The target is a bacterial KOW domain-containing protein.

Target sequence: MYLIHAAPKKIKLILNILKKVEELKVYETKLPDYLFVNVDPSRFLPEEFVTAARIEYFKGSYTTFLKDAGRISELIKKEIYPPGTPVRIVGGRYEGFSGIVKGMSGEKYNVEVSVWGAILRAECPPSEVKKTEARF

Starting nanobody, numbered sequentially along the chain: QVQLQESGGGLVQPGGSLRLSCAASGFFFSIVNMRWYRQAPGEEREFVAFISNFGGTTNYADSVKGRFTISRDNGKNTLYLQMNSLKPEDTAVYFCVAEFYGRIFSWGQGTQVTVSS

In silico complex, binder last:
Amino acid sequence: MYLIHAAPKKIKLILNILKKVEELKVYETKLPDYLFVNVDPSRFLPEEFVTAARIEYFKGSYTTFLKDAGRISELIKKEIYPPGTPVRIVGGRYEGFSGIVKGMSGEKYNVEVSVWGAILRAECPPSEVKKTEARF
Amino acid sequence: QVQLQESGGGLVQPGGSLRLSCAASGFFFSIVNMRWYRQAPGEEREFVAFISNFGGTTNYADSVKGRFTISRDNGKNTLYLQMNSLKPEDTAVYFCVAEFYGRIFSWGQGTQVTVSS
């Protein structure tokens, strides 16, 4: 399959052109800036669209692409605490202690936790940490 | 699982070079924009560089412009930062960051870069 990536307004125009081409099967996405087609679309588009878009052979699965895009779209709805964010541990082994986010490992936070004057590293799922509203 | 893993940090003398790598997995790398951020001890994190999902657009912090080059290999799911003419003020933990439609959804764990005699 071929992937077409362009500005959303250009994607709408490209879609209108390619839908009229009998040799093409167009696969829409829920993303406003992506289309898939079964064959190289370049010869069916005005040159101004070919130069304004990125058209590439796509080795992956269209259905896997849609699944991954959907998952990332849900992930971006949640606030992600950047490194340096002060937090309180609200679940798990270190519940009640304070810490600083140091980064992420997979989908868990790496948290530097202060426990009885000692500093240690913990991996905390997002459900177990909350940003503190005050830096004090 | 979404995963970002930085590597290539270390100790280097002033004027030296390092190349950082960030291996991405658990998502289609080619649909996300990527950034490098850095954080020195006791300081707030600082933007370093941006690269668009296909690599056609890059942007740099003024402090690194002309010395650092961001790049990506979508075939290998890897982000790079080539750091040349390194200075002591470049000493920091460097993070790769993934974003989708202008929103961050993942940070790496970071890699330490130390520029010292």

Nobody has measured binding here; every structure and effect we will see is a computed prediction.

## Mutant 1

We begin with Phe100Tyr in the binder's CDR3, where the phenylalanine rests against target Leu31, Ile72 and Ile76. With this mutation, affinity for the target will probably stay put.

Tyrosine keeps those contacts and adds a hydrogen bond to target Asp33. But binder Tyr101 loses its own bond to Asp33, and binder Gly26 loses one to target Arg71, so the gains and losses may cancel. The starting design remains the parent sequence, the one we build on.

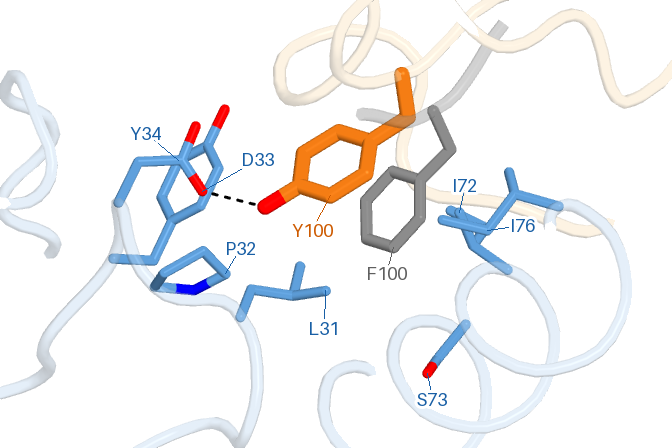
Phe100Tyr near target Leu31, Asp33, Ile72 and Ile76, with the old side chain gray, the new one orange and target residues blue. Each close-up shows one of several predicted models, with close polar atoms joined by dashes; the discussion ignores those that don't recur across predictions.

## Mutant 2

Next comes Asn53Thr/Phe54Ile/Phe105Asn. In CDR2, Asn53 hydrogen-bonds to target His5 and Tyr34, and Phe54 lies against target His5, Arg54 and Glu56. In CDR3, Phe105 covers target Ile72, Leu75 and Ile76. Swapped into the parent sequence, these mutations are predicted to impair binding severely.

No reliable complex emerges. Removing two aromatic rings may cost too much packing, and we discard the mutant.

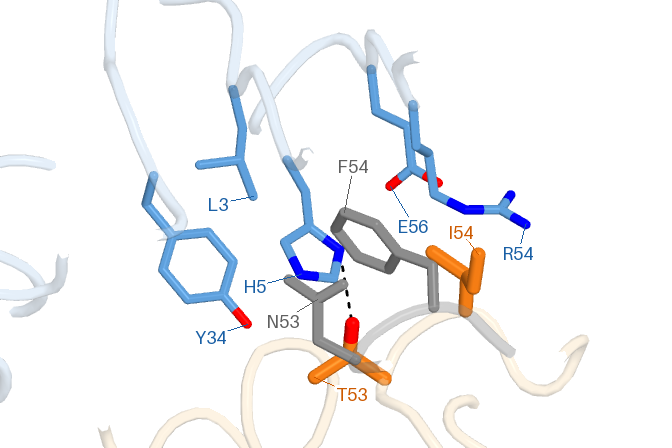
Asn53Thr and Phe54Ile near target His5, Tyr34, Arg54 and Glu56.

## Mutant 3

Now consider Phe28Leu/Phe100Tyr/Arg103Lys. Phe28, in CDR1, touches target Phe58, Thr64, Phe65 and Asp68. Phe100 sits on target Leu31, Ile72 and Ile76, and Arg103 shares Ile76. Against the target, this combination makes for a better predicted binder, and it becomes the parent sequence.

Leu28 keeps only Phe65 and Asp68, Tyr100 bonds to target Asp33, and Lys103 stays on Ile76. Binder Val32 also picks up target Ile72. Since Phe100Tyr alone was neutral, the gain probably involves at least one of the other mutations.

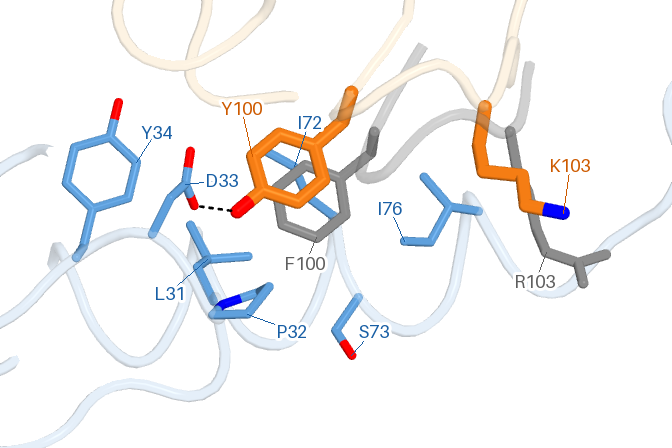
Phe100Tyr and Arg103Lys near target Leu31, Asp33, Ile72 and Ile76.

## Mutant 4

Val32Ile enlarges the CDR1 residue that touches target Ile72. The mutation is predicted to be essentially binding-neutral.

Isoleucine meets the same Ile72, while binder Phe54 slips off target Tyr34. The extra carbon apparently finds nothing new to bury, so valine stays.

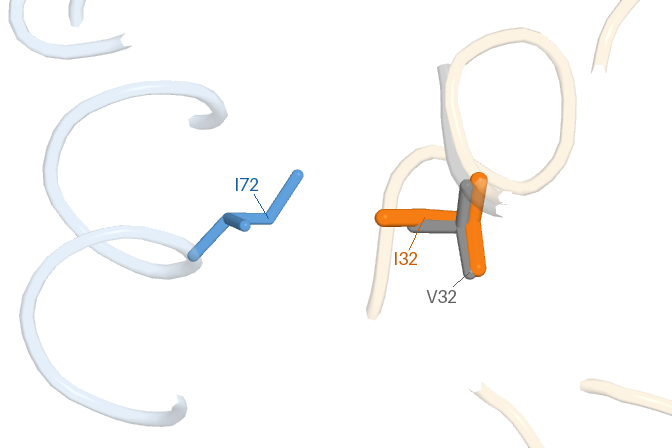
Val32Ile beside target Ile72.

## Mutant 5

Take Asn53Ser/Phe54Trp/Tyr101Arg. Asn53 currently bonds to target Tyr34, Phe54 contacts target Tyr34 and Arg54, and Tyr101, in CDR3, touches target Pro8. With these mutations, affinity will probably increase, and we carry all three forward.

Ser53 only grazes target His5 and Tyr34, Trp54 lies against His5 and Arg54, and Arg101 meets target Pro32. A broad indole suits flat histidine and arginine side chains, which may help, though we cannot separate the three effects.

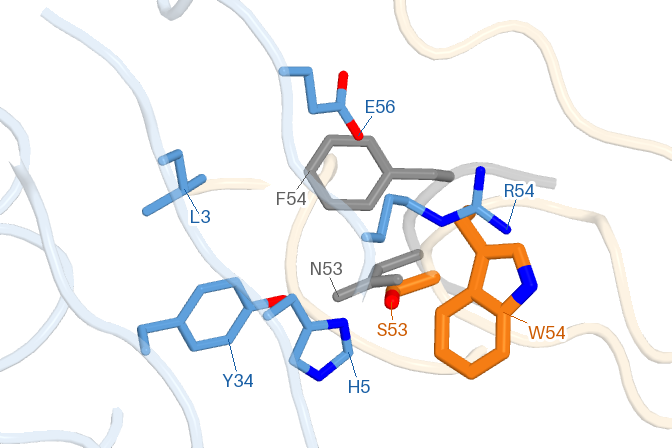
Asn53Ser and Phe54Trp near target His5, Tyr34 and Arg54.

## Mutant 6

Arg101Lys/Lys103Phe/Ser106Thr lies entirely in CDR3. Arg101 touches target Pro32, Lys103 touches target Ile76, and Ser106 brushes target Met104 and Gly106. Introduced into the parent sequence, the set is expected to weaken binding sharply.

The binder finds no dependable placement. The new ring at 103 is the most drastic chemical change, but this mutant cannot assign blame. We set it aside.

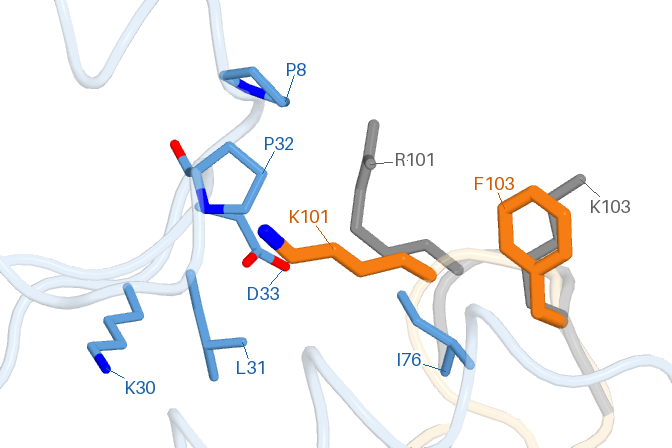
Arg101Lys and Lys103Phe, overlaid on the parent's pose, near target Pro8, Pro32 and Ile76.

## Mutant 7

Here we have Ile31Leu/Arg101Lys/Phe105Ile. Binder Ile31, in CDR1, nestles among target Tyr34, Phe65 and Ile72. Arg101 touches target Pro32, and Phe105 covers target Leu75 and Ile76. These mutations make for a worse predicted binder and are dropped.

The new leucine adds target Leu31, Lys101 adds target Pro8, and Ile105 trades Ile76 for Ile72. Isoleucine may cover this helix less well than a ring, but the contacts give no clear explanation.

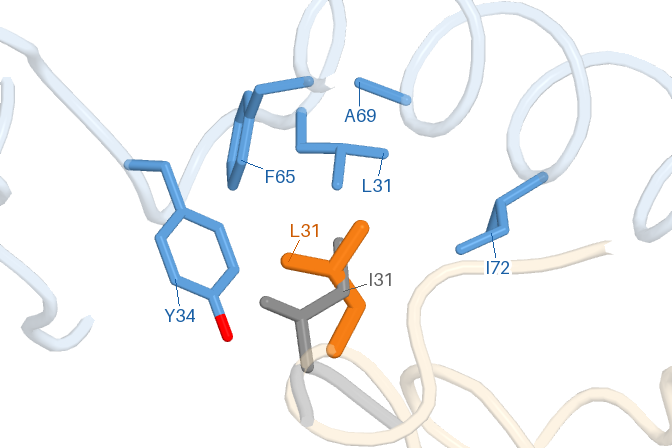
Binder Ile31Leu among target Leu31, Tyr34, Phe65 and Ile72.

## Mutant 8

Now we try Lys103Phe alone, replacing the lysine that leans on target Ile76. It is a large predicted loss for binding.

The ring reaches target Ile76, Ile80, Met104 and Pro126, but the whole binder shifts. Its framework residues Val2, Arg45 and Phe95 lose their holds on target Glu107, Pro82 and Pro83, respectively. The ring seems to fit only at the expense of the wider interface, which may also explain mutant 6. Lysine stays.

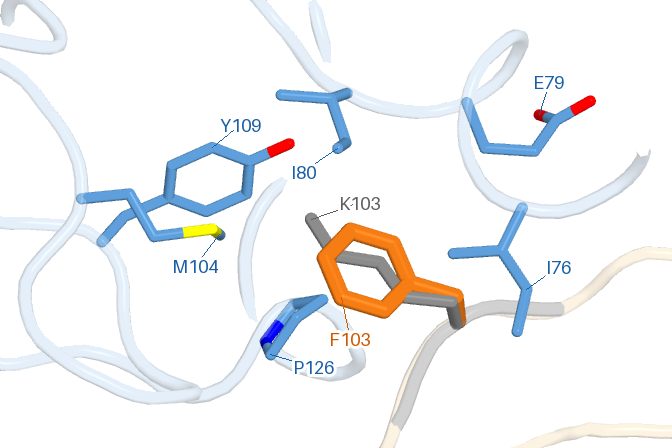
Lys103Phe, with the old binder overlaid on the new pose, near target Ile76, Ile80, Met104 and Pro126.

## Mutant 9

Next is Leu28Met/Ile31Asp/Tyr100Arg. Leu28 contacts target Phe65 and Asp68, and Ile31 contacts target Tyr34, Phe65 and Ile72. Tyr100 spans target Leu31, Ile72 and Ile76 while bonding to Asp33. With these mutations, affinity will probably fall steeply.

We get no trustworthy structure. Burying two charges against a largely nonpolar surface is a plausible cause, and the parent sequence stands.

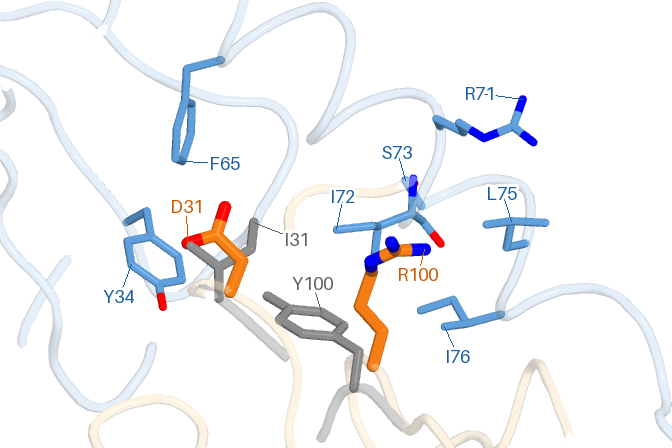
Ile31Asp and Tyr100Arg, overlaid on the parent's pose, near target Tyr34, Phe65, Ile72 and Ile76.

## Mutant 10

In Ser53Thr/Arg101Asn/Phe105Glu, the outgoing serine grazes target His5 and Tyr34, the arginine touches target Pro32, and the phenylalanine covers target Leu75 and Ile76. Swapped in, these mutations are predicted to damage binding badly, so we keep none.

The binder's position is unresolved. Glutamate at 105 is a natural suspect, since leucine and isoleucine offer its charge no partner.

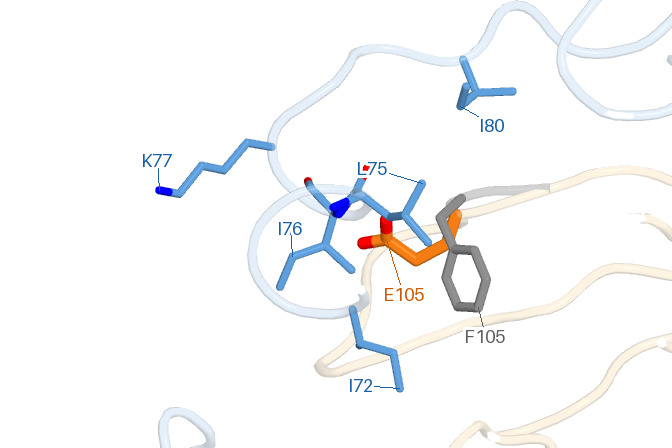
Phe105Glu, overlaid on the parent's pose, near target Ile72, Leu75 and Ile76.

## Mutant 11

We turn to Ile31Leu/Ser53His/Tyr100Leu. Ile31 sits among target Tyr34, Phe65 and Ile72, Ser53 skims target His5 and Tyr34, and Tyr100 links target Asp33 to Leu31, Ile72 and Ile76. The trio makes for a far worse predicted binder and is not kept.

His53 bonds to His5, and the leucine at 31 makes a backbone hydrogen bond to Tyr34. Leu100, however, loses Asp33 and Ile76. The new bonds apparently cannot compensate, although leucine at 31, also present in mutant 7, may itself be costly.

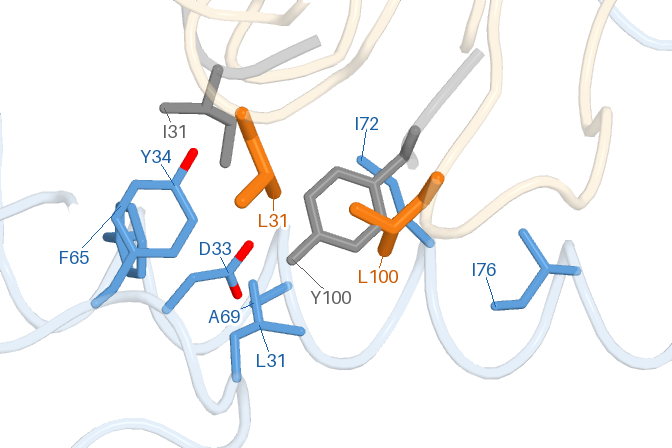
Ile31Leu and Tyr100Leu near target Asp33, Tyr34, Phe65, Ile72 and Ile76.

## Mutant 12

Ile31Val removes one carbon from the residue lying among target Tyr34, Phe65 and Ile72. It is a predicted gain for binding and joins the parent sequence.

Valine keeps Tyr34 and Phe65, releases Ile72 and meets target Leu31. This time a single mutation earns the credit. A smaller side chain that remains nonpolar may settle more comfortably here.

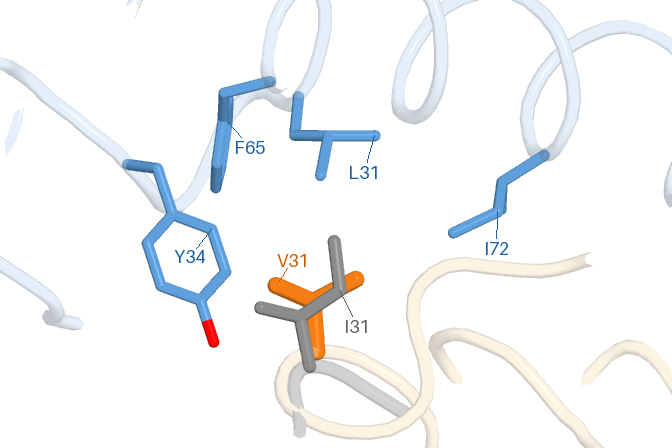
Binder Ile31Val among target Leu31, Tyr34, Phe65 and Ile72.

## Mutant 13

Consider Tyr100Thr/Phe105Leu/Ser106Gly. Tyr100 contacts target Leu31 through Asp33, plus Ile72 and Ile76. Phe105 covers target Leu75 and Ile76, and Ser106 brushes target Met104 and Gly106. With these mutations, affinity will probably drop sharply.

No convincing complex forms, perhaps because both rings over the target helix are gone and glycine loosens the loop. The parent sequence is unchanged.

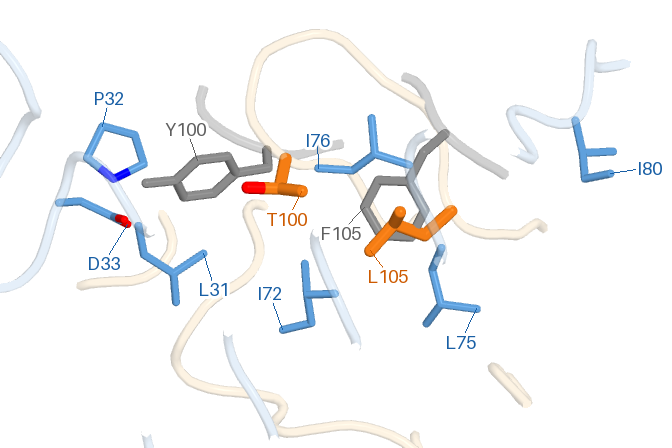
Tyr100Thr and Phe105Leu near target Asp33, Ile72, Leu75 and Ile76.

## Mutant 14

Now comes Trp54Leu/Tyr100Val/Lys103Arg. Trp54 lies against target His5 and Arg54, Tyr100 bridges target Asp33 and the helix bearing Ile72 and Ile76, and Lys103 touches Ile76. Placed in the parent sequence, the set is expected to impair binding greatly, and we discard it.

The predicted placement is unreliable. The starting design accommodated Arg103, so the two lost rings are likelier causes.

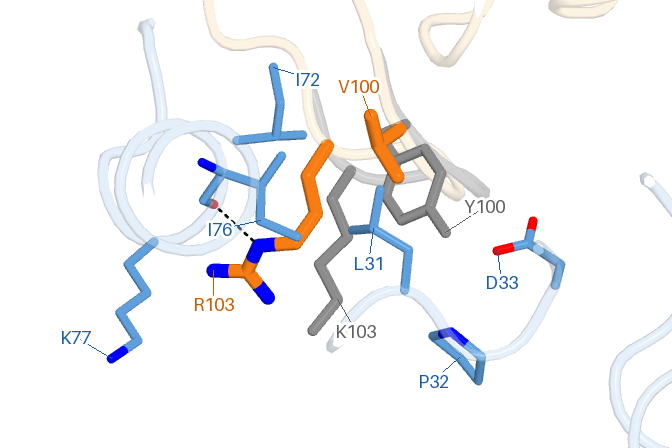
Tyr100Val and Lys103Arg near target Leu31, Asp33, Ile72 and Ile76.

## Mutant 15

Arg101His/Ile104Ala/Phe105Glu again concerns CDR3. Arg101 touches target Pro8 and Pro32, Ile104 just reaches target Ile80, and Phe105 covers target Leu75 and Ile76. The combination makes for a much worse predicted binder and is dropped.

There is no credible pose to inspect. As in mutant 10, a charge on that nonpolar patch may be responsible.

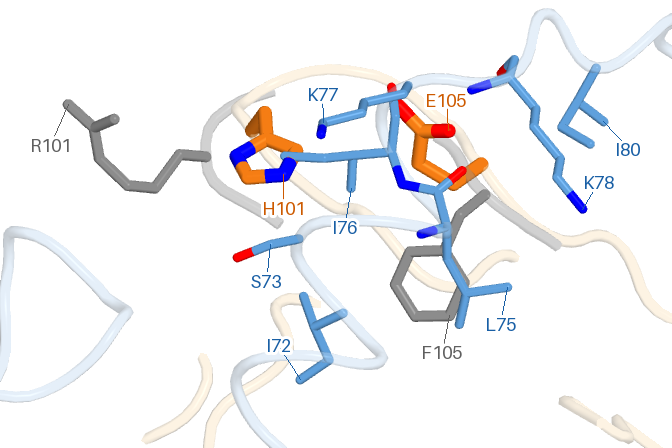
Arg101His and Phe105Glu, overlaid on the parent's pose, near target Ile72, Leu75, Ile76 and Ile80.

## Mutant 16

Leu28Lys places a positive charge where leucine contacts target Phe65 and Asp68. It is a large predicted loss for binding.

Rather than pairing with Asp68, the lysine ends up against target Glu79 and Tyr81, with a backbone bond to Ile76. The binder moves, and its Trp54 leaves target His5. Nonpolar contact with Phe65 seems to matter more than a possible salt bridge, so leucine stays.

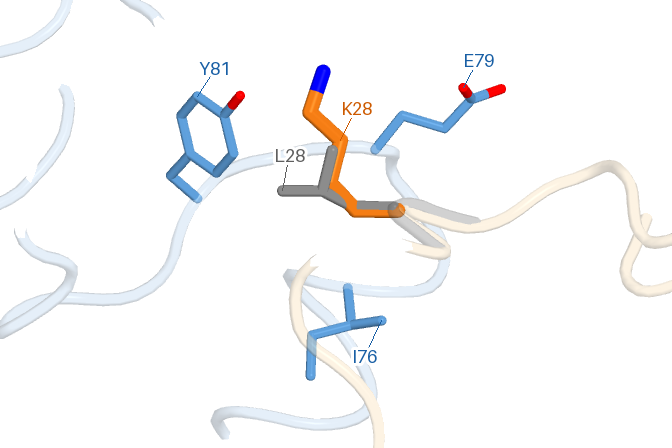
Leu28Lys, with the old binder overlaid on the new pose, near target Ile76, Glu79 and Tyr81.

## Mutant 17

Take Tyr100Arg/Phe105Trp/Ser106Asp. Tyr100 bonds to target Asp33 and lies over target Leu31, Pro32, Ile72 and Ile76. Phe105 covers target Leu75 and Ile76, and Ser106 skims target Met104 and Gly106. With these mutations, affinity will probably decrease greatly.

No pose can be trusted. Arginine may be a poor substitute for the ring at 100, as in mutant 9, and tryptophan may crowd the helix. We retain the parent sequence.

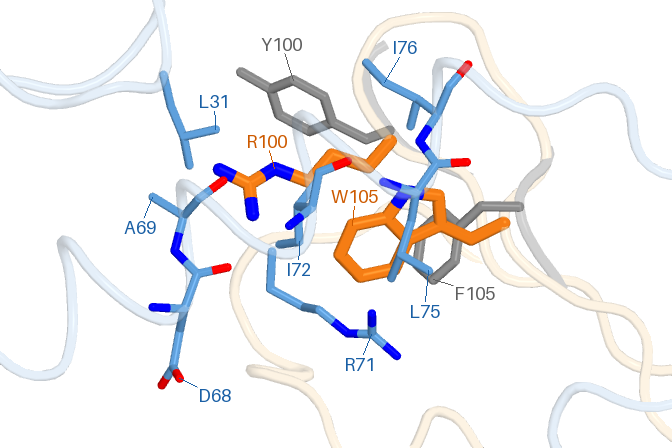
Tyr100Arg and Phe105Trp, overlaid on the parent's pose, near target Leu31, Ile72, Leu75 and Ile76.

## What the predictions favor

The best design is mutant 12, which carries Phe28Leu/Ile31Val/Asn53Ser/Phe54Trp/Phe100Tyr/Tyr101Arg/Arg103Lys. It has a confidently modelled interface and is predicted to bind far better than the start.

Final sequence: QVQLQESGGGLVQPGGSLRLSCAASGFLFSVVNMRWYRQAPGEEREFVAFISSWGGTTNYADSVKGRFTISRDNGKNTLYLQMNSLKPEDTAVYFCVAEYRGKIFSWGQGTQVTVSS

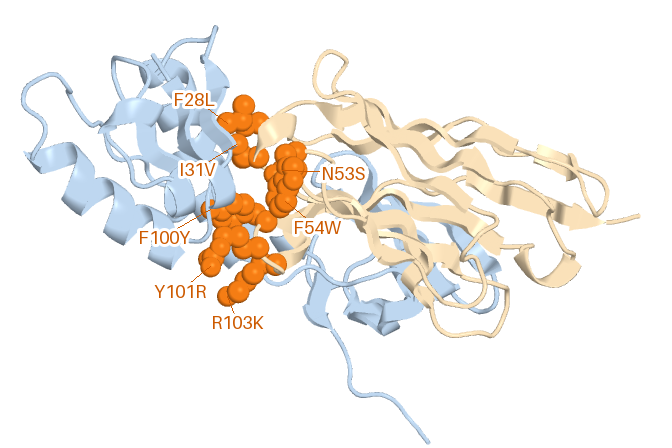
The whole final complex, with the target pale blue, the binder pale orange and side chains that differ from the start as orange spheres.

The predictions favor nonpolar cover for target Ile72, Leu75 and Ile76, supplied by an aromatic ring at binder position 100 and phenylalanine at 105. Tyrosine at 100 also reaches target Asp33. In CDR1, they favor leucine at 28 and valine at 31 against target Phe65, with valine or isoleucine at 32. Tryptophan at 54 against target His5 and Arg54 looks useful, in company with Ser53 and Arg101, and position 103 accepts lysine or arginine.

The binder's framework contributes too. Arg45, Phe95 and Trp107 hold the region around target Pro82 and Pro83, while Gly108 and Gln109 pair with the backbone of target Met104.

The clearest things to avoid are lysine at 28 and phenylalanine at 103, each of which displaces the modelled binder on its own. Charges at 31, 100 or 105, and loss of the rings at 54, 100 or 105, also look unfavorable, though we see them only alongside other mutations.